# Minibinder variants against a Bradyrhizobium Hpt-domain protein

The target was a putative two-component system sensor protein with an Hpt domain, from Bradyrhizobium.

Target sequence: MTDLVQFDESVYQILVSELGEEDALEVLRTFLDDTSGKFSTLATKFEDRLELRREAHSIKSSSATFGFSVLSRLCRELEVGSATMEPAQMLEMVQKMQQSFEQAVVFAETNLLKSGATAA

Starting binder sequence: MNRGVKRLLLIFLAFNNISKSELDRYLRESGFYPKQPLGSIEPEHFLEIMEIDIKSREEYKRFVDAIIEYVKGRKSAELFIRIFEKHKNQ

The predicted pose of the binder on its target:
């Protein structure tokens, strides 16, 4: 189930080849933790257009760097559309972004991270 | 310039909520001139398009040192500094 994530493996494998697998995984885990925290905040602050745009831009950039293209595209849509979206539309968009991120987390834990806790 | 360094820079910027334009300004203030404004580069093309005119190993080491100085005291600095240091000597 990798098509929901649209993972660009070539981007990730270049990172691995240049940093080493151990360092690449540490940076990836840090990305997942950082982004999770951002979504927890966004779910409660979706009315603040400036904050939404700033965070969407940030997640767009980081997810693109790891090759999570669906998440990056959704973040761009919110970033460029936030000035004209109604609050309900912004909330719906944030929820869609969060779903994409959750799929990215599952993908990363299943295919990239070697934590024994994920075997269940 | 090392592609891993470029990628690590993008991740660092995102974690600290720093724009590519802010990095561009810092680099220019530090004597390193991107060939095009970094803020104009789409994220998916950054690694292929970003170029900085660095002409010697000494200048490259100074560039990496400038990045390390920018990273100090920020989110996850210890991790980023360790990886940047590794690449300074390549």
């Amino acid at each position: 189930m990798t098509d929901l994530v649209q993972f660009d493996e070539s981007v990730y494998q270049i990172l691995v080849s240049e940093l080493g697998e151990e360092d690449a995984l540490e940076v990836l885990r840090t990305f997942l933790d950082d982004t999770s925290g951002k979504f927890s905040t966004l779910a409660t602050k979706f009315e603040d257009r400036l904050e939404l745009r700033r965070e969407a831009h940030s997640i767009k950039s980081s997810s693109a760097t790891f090759g999570f293209s669906v998440l990056s595209r959704l973040c761009r849509e919110l970033e460029v559309g936030s000035a004209t979206m109604e609050p309900a539309q912004m909330l719906e968009m944030v929820q869609k972004m969060q779903q994409s991120f959750e799929q990215a987390v599952v993908f990363a834990e299943t295919n990239l991270l070697k934590s024994g806790a994920t075997a269940a | 310039m090392n592609r891993g360094v470029k990628r690590l820079l993008l991740i660092f910027l995102a974690f600290n909520n720093i724009s590519k334009s802010e990095l561009d300004r810092y680099l220019r203030e530090s004597g390193f001139y991107p060939k095009q404004p970094l803020g104009s580069i789409e994220p998916e093309h950054f690694l292929e398009i970003m170029e900085i005119d660095i002409k010697s190993r000494e200048e490259y080491k100074r560039f990496v040192d400038a990045i390390i100085e920018y990273v100090k005291g920020r989110k996850s600095a210890e991790l980023f500094i360790r990886i940047f240091e590794k690449h300074k000597n390549q």

All structures and binding effects described here were computed, and none was measured.

Trial 1. L8F, in helix 1 of the binder, was expected to hurt, so the starting design remained the incumbent. L8 had only grazed target V27, whereas phenylalanine lay against target L15 and L19. Meanwhile binder I83 lost its packing against target D23, which suggested that fitting the ring disturbed the seating of helix 4.

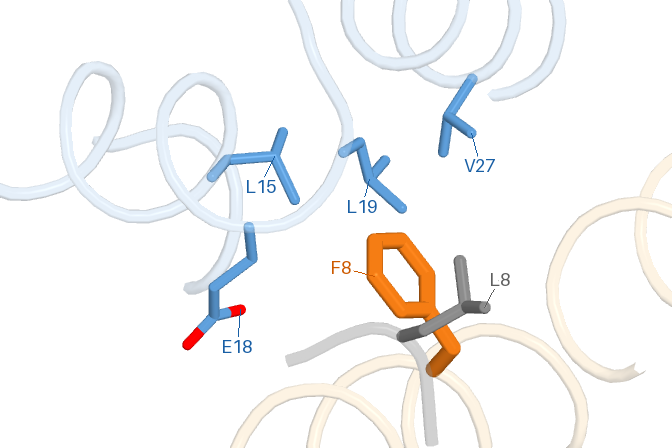
L8F near target L15, E18, L19 and V27, with the old side chain in gray, the new one in orange and target residues in blue. In every panel, a dashed line is a polar contact in that particular model; a bond that most other predictions lack is treated as absent in the text.

Trial 2. The binder loop replacement N17F was expected to make little difference and was not kept. Asparagine had rested on target R54, and phenylalanine extended that contact to K38, E55 and S58. These residues are charged or polar, so covering them with a hydrophobic ring probably offered little.

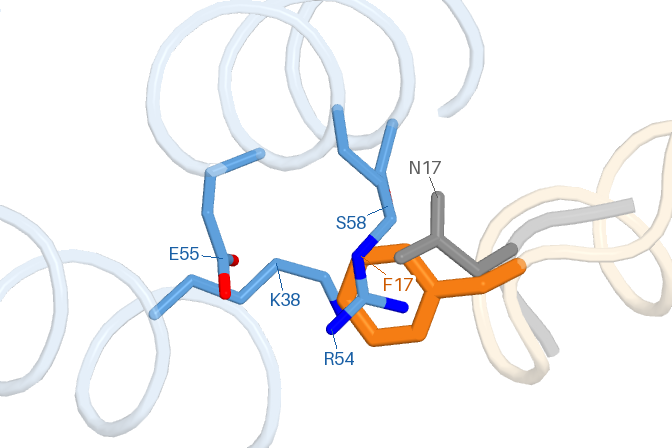
N17F beside target K38, R54, E55 and S58.

Trial 3. P43D was expected to help and became part of the incumbent. The proline, in a binder loop, had hardly reached target K60 and A64, while aspartate formed a hydrogen bond with target S61. Pairing a carboxylate with the serine hydroxyl plausibly anchored the loop, although removing proline may also have let the backbone adjust.

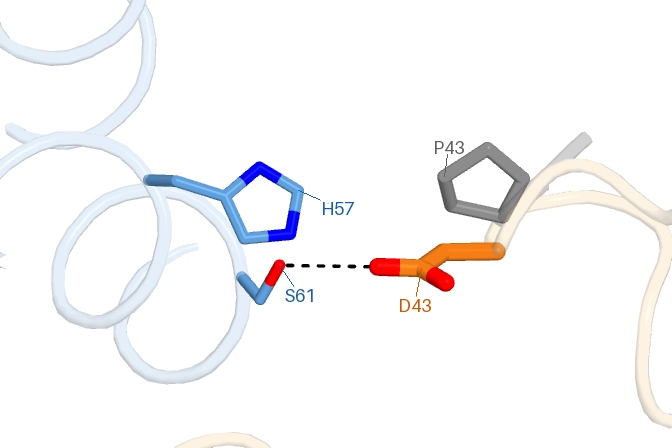
P43D near target H57 and S61, with the old binder laid onto the new pose.

Trial 4. With N17R, predicted binding stayed about level, and the incumbent stood. Binder N17 had touched target R54 and hydrogen-bonded to S58. Arginine made salt bridges to target E51 and E55 but brought its positive charge close to R54, and the backbone of binder F15 lost its hydrogen bond to target K38. The gains and costs may have cancelled.

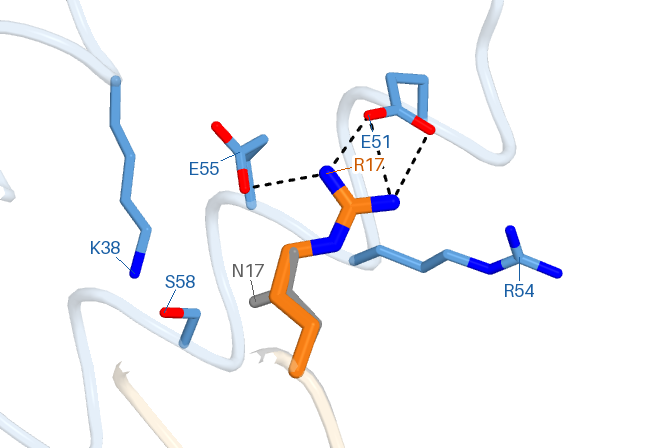
N17R among target K38, E51, R54, E55 and S58.

Trial 5. I11W, in binder helix 1, was expected to hurt badly and was dropped. Isoleucine had sat against target V27 and T65. Tryptophan spread over V27, T30, F31, S62 and F66, while binder F15 lost its packing on T30 and F31 and its backbone bond to target K38. The indole appeared to crowd out its neighbor, a cost that new contacts from binder G4 and L8 did not offset.

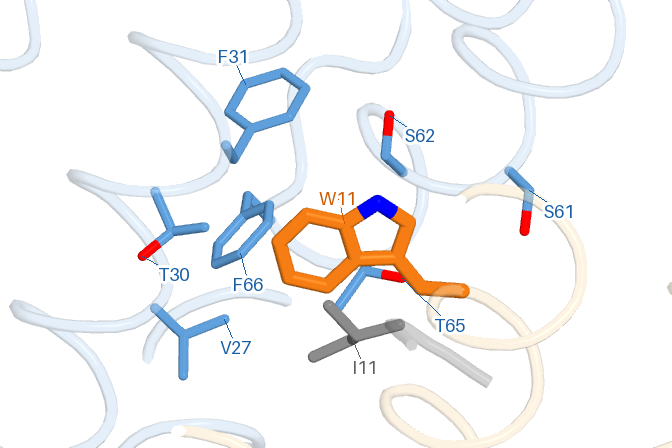
I11W with target V27, T30, F31, S62, T65 and F66.

Trial 6. F15L, also in helix 1, was expected neither to help nor to hurt, and phenylalanine stayed. Binder F15 had lain against target T30, F31, D34 and S62, with its backbone bonded to K38. Leucine kept only the D34 contact. Binder L79 also left target T30, while binder K75 was no longer close to the like charge of target K38. That relief may have compensated, but the contacts did not fully explain the even result.

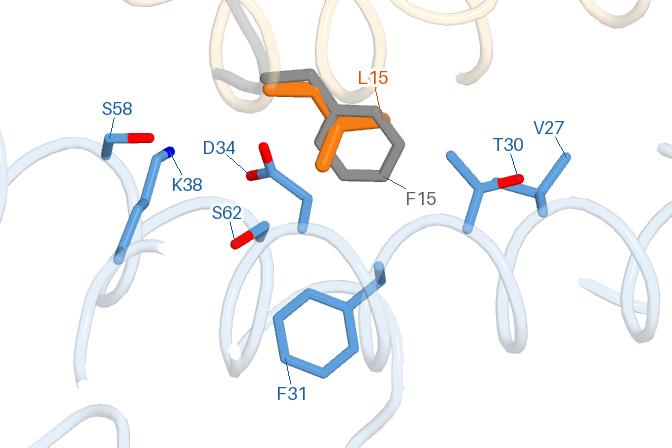
F15L near target T30, F31, D34, K38 and S62.

Trial 7. S76Y was expected to help, and it joined P43D in the incumbent. From its binder loop, serine had only brushed target T30. Tyrosine packed against T30 and D34 and hydrogen-bonded to D33 and the backbone of D34. A long ring ending in a hydroxyl seemed to suit this acidic stretch of helix by supplying both surface contact and polar bonds.

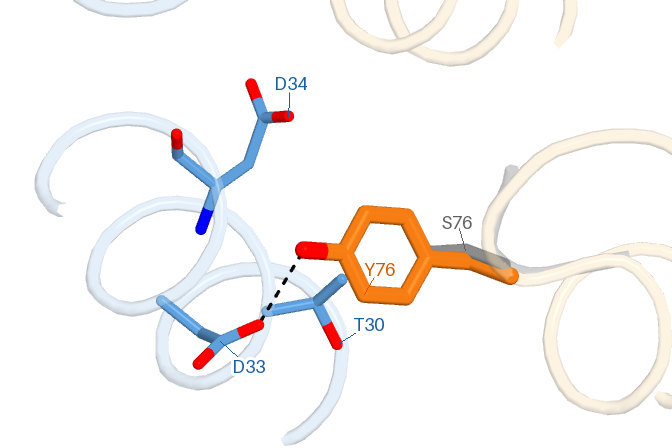
S76Y beside target T30, D33 and D34.

Trial 8. Together, R3H+F15Y were expected to hurt, and neither was kept. Histidine gave up the salt bridge from binder R3 to target E18. Tyrosine retained packing on target T30, F31 and D34 and added hydrogen bonds to T30 and the F31 backbone, but lost the contacts with S62 and K38. Binder R7 also shifted its packing from target E18 to T65. Either replacement could have been responsible.

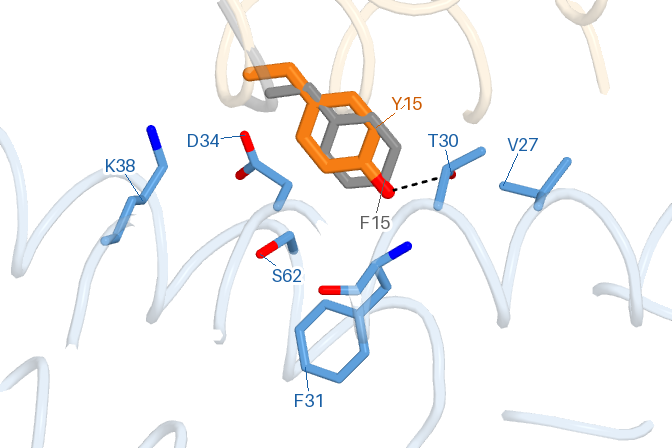
F15Y with target T30, F31, D34, K38 and S62.

Trial 9. N17Y was expected to hurt, leaving the incumbent unchanged. The hydrogen bond from binder N17 to target S58 gave way to one with E55, and the ring lay across K38, R54, E55 and S58. Binder F15 lost its backbone bond to target K38. Both losses had also accompanied the neutral N17R on an earlier incumbent, so they did not settle the cause.

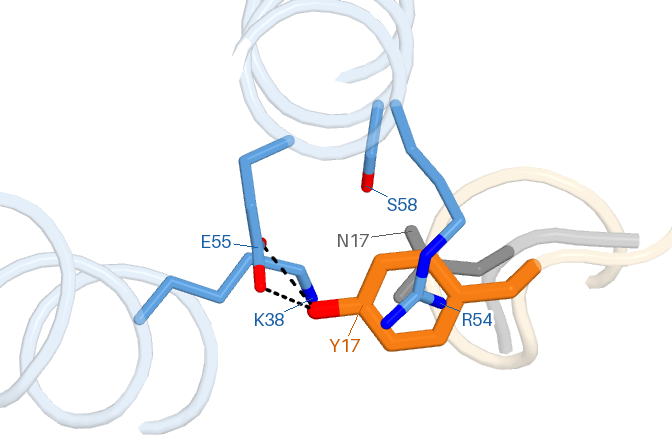
N17Y among target K38, R54, E55 and S58.

Trial 10. F15L, now made in the incumbent carrying Y76, was expected to hurt and was set aside. Leucine again held only target D34, giving up T30, F31, S62 and the bond to K38. This time binder Y76 also exchanged its hydrogen bond to target D33 for one to D34. The F15 ring may have helped position Y76, which could explain why the same replacement had been tolerated alongside S76.

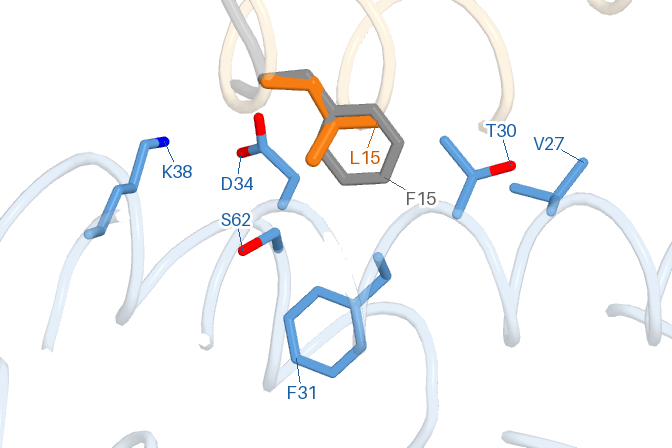
F15L beside target V27, T30, F31, D34, K38 and S62.

Trial 11. No appreciable effect was expected from I49K, and it was not carried forward. Neither isoleucine nor lysine made a lasting contact with the target from this binder loop position, so the added charge presumably had no partner.

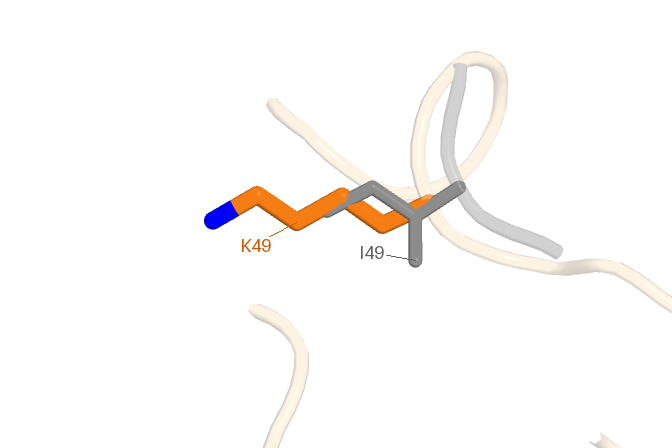
I49K, with no target residue close enough to be drawn.

Trial 12. I11M was expected to hurt, so isoleucine remained. Methionine preserved the contacts with target V27 and T65 and reached F66 as well, while binder R7 moved its packing from target E18 to T65. Taken with I11W, this suggested that the site preferred a compact, branched side chain to one with greater reach.

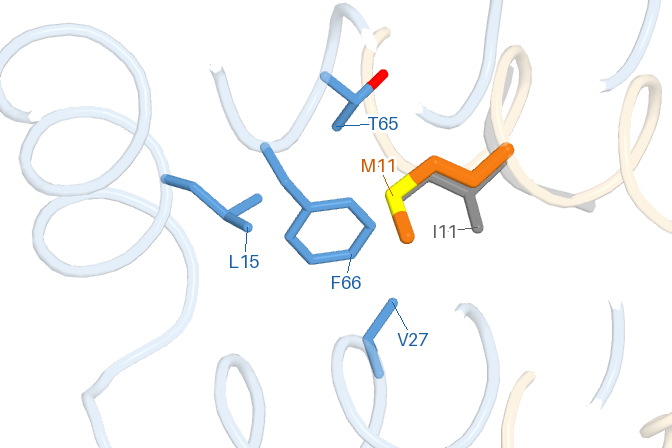
I11M near target L15, V27, T65 and F66.

Trial 13. The replacement Y76R was expected to hurt and was rejected. Arginine still touched target T30 and formed a salt bridge with D33, but lost tyrosine's packing and backbone hydrogen bond at D34. Binder F15 also lost its contacts with target K38 and S62. Complementary charge apparently could not substitute for the fit of the ring.

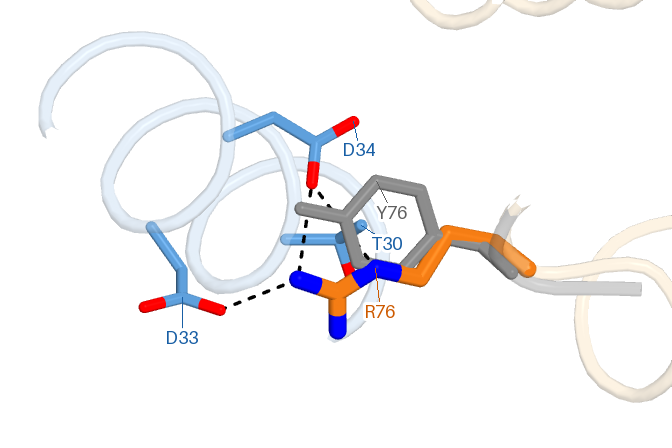
Y76R with target T30, D33 and D34.

Trial 14. G4Q, in binder helix 1, left predicted binding much as it was, and glycine was retained. G4 had been only marginally in contact with target E18 and L19. Glutamine leaned on E18 as binder R7 stopped doing so, perhaps merely trading one contact for another.

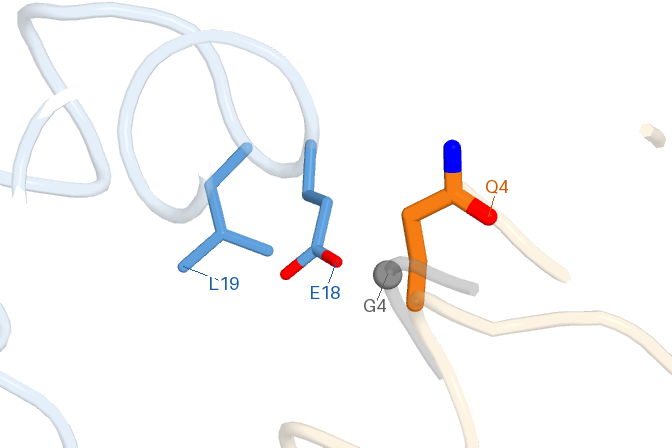
G4Q beside target E18 and L19.

Trial 15. G4R+Y76N was expected to hurt, and the incumbent stood. Arginine rested on target E18 and hydrogen-bonded to its backbone, and binder N17 gained a bond to target E55. Asparagine at binder position 76 kept target T30 but lost D33 and D34. Removing tyrosine was a plausible cause given Y76R, although neither of these replacements was tried alone.

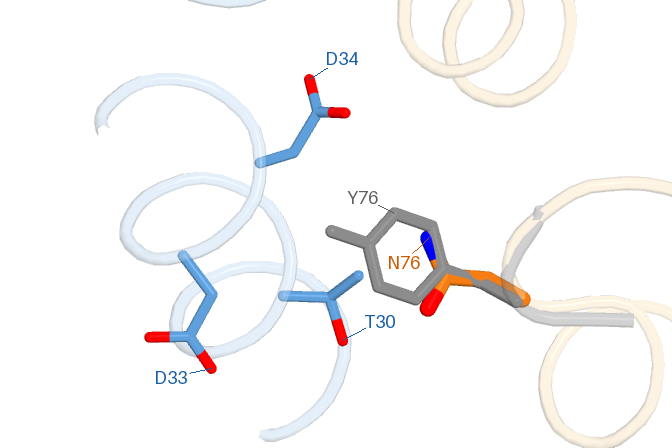
Y76N near target T30, D33 and D34.

Trial 16. The pair G4N+N17H was expected to hurt and was discarded. Binder N4 made contact with target E18. Histidine packed against target R54 and E55 and bonded to E55 in place of S58. Binder Y76 lost its bonds to target D33 and the D34 backbone, though it gained a different one to D34. That rearrangement may have mattered, but the outcome could not be assigned to either replacement.

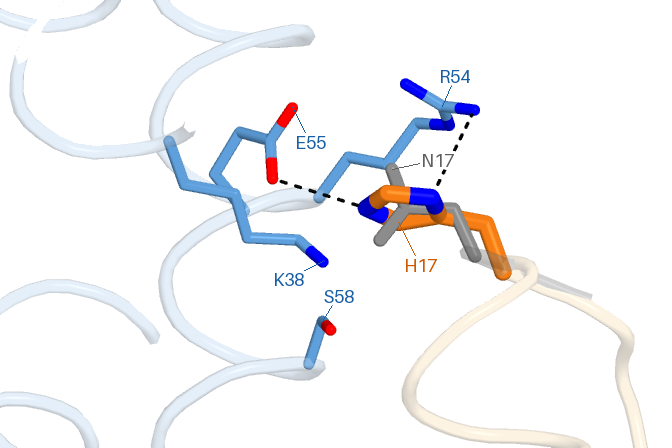
N17H among target K38, R54, E55 and S58.

Trial 17. F15G was expected to hurt, so F15 was kept. Glycine merely skimmed target D34 and K38, and the packing on T30, F31 and S62 disappeared. The backbone of binder A14 took over the hydrogen bond to K38. The likely costs were the missing ring and glycine's tendency to loosen a helix.

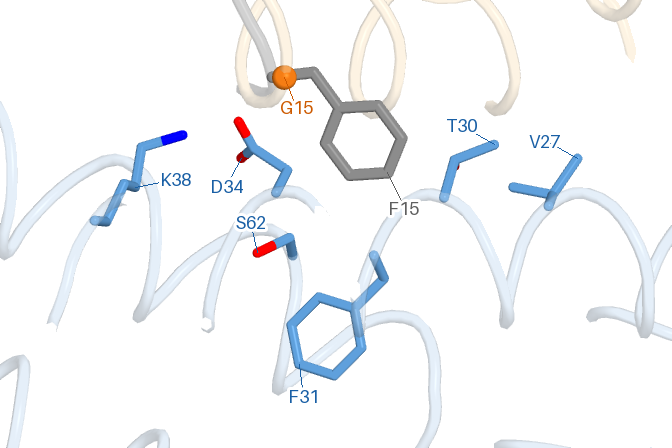
F15G with target T30, F31, D34, K38 and S62.

Trial 18. In binder helix 4, L79Y was expected to hurt and was not adopted. Leucine had nestled against target E26, V27 and T30, whereas tyrosine scarcely reached T30. Binder R82 also lost its salt bridge to target D23. The larger ring probably could not occupy the space that leucine had filled.

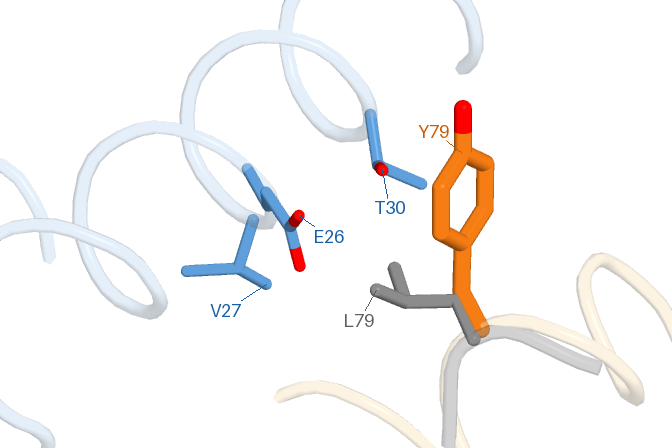
L79Y beside target E26, V27 and T30.

Trial 19. L47V+H87L was expected to help, and both replacements entered the incumbent. Binder loop position 47 only grazed target E18 before and after, and position 87, in helix 4, stayed at the fringe of target E18 and L19. The contacts did not explain the gain, and neither replacement could be credited separately.

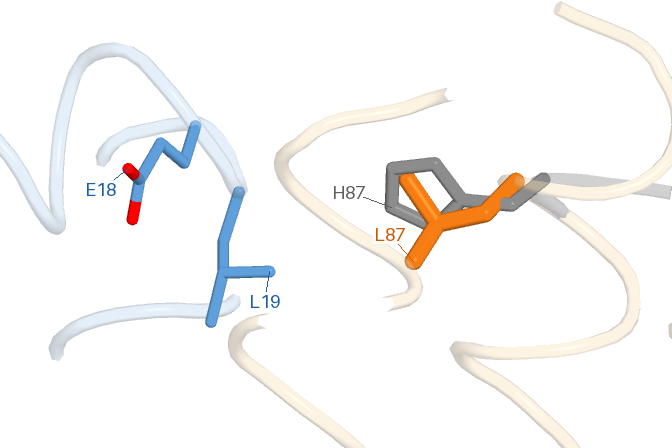
H87L near target E18 and L19.

The best design overall carried P43D+L47V+S76Y+H87L and was predicted to bind far better than the start, with a confidently modelled interface.

Final binder sequence: MNRGVKRLLLIFLAFNNISKSELDRYLRESGFYPKQPLGSIEDEHFVEIMEIDIKSREEYKRFVDAIIEYVKGRKYAELFIRIFEKLKNQ

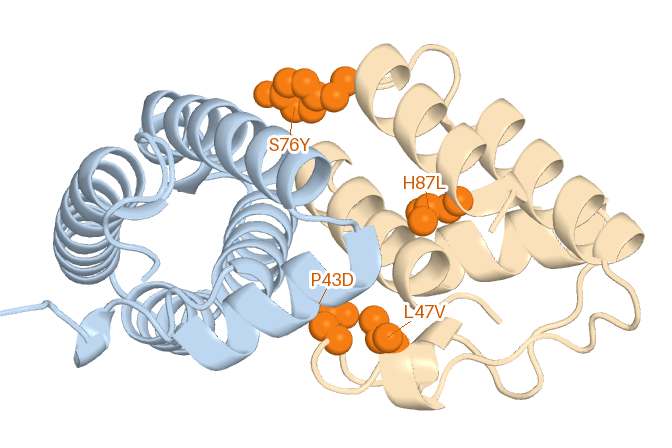
The whole final complex, with the target in pale blue, the binder in pale orange and side chains that differ from the start as orange spheres.

Against this target, the predictions favored a closely fitted hydrophobic center. Binder position 11 suited a compact isoleucine against target V27 and T65, position 15 a phenylalanine against T30, F31, D34 and S62, and position 79 a leucine against E26, V27 and T30. Around that center, they favored tyrosine at binder position 76 for target D33 and D34, and aspartate at position 43, which bonded to target H57 and S61 in the final model. Nothing tried at binder position 17 improved on asparagine, which bonded to target E55 and S58. Binder V47 and L87 were favored as a pair, for reasons that remained unclear.

Basic binder residues met the target's acidic ones in the final model: R3 and R7 paired with E18, K75 with D34, R82 with D23 and E26, and K86 with D23. None was replaced on its own, so their individual worth was unknown.

The predictions argued against larger rings at binder positions 8, 11 and 79, methionine at 11, tyrosine at 17, replacing Y76, and shrinking F15 once Y76 was present. A side chain that touched more of the target often brought no predicted benefit, particularly when its neighbors lost contacts in return.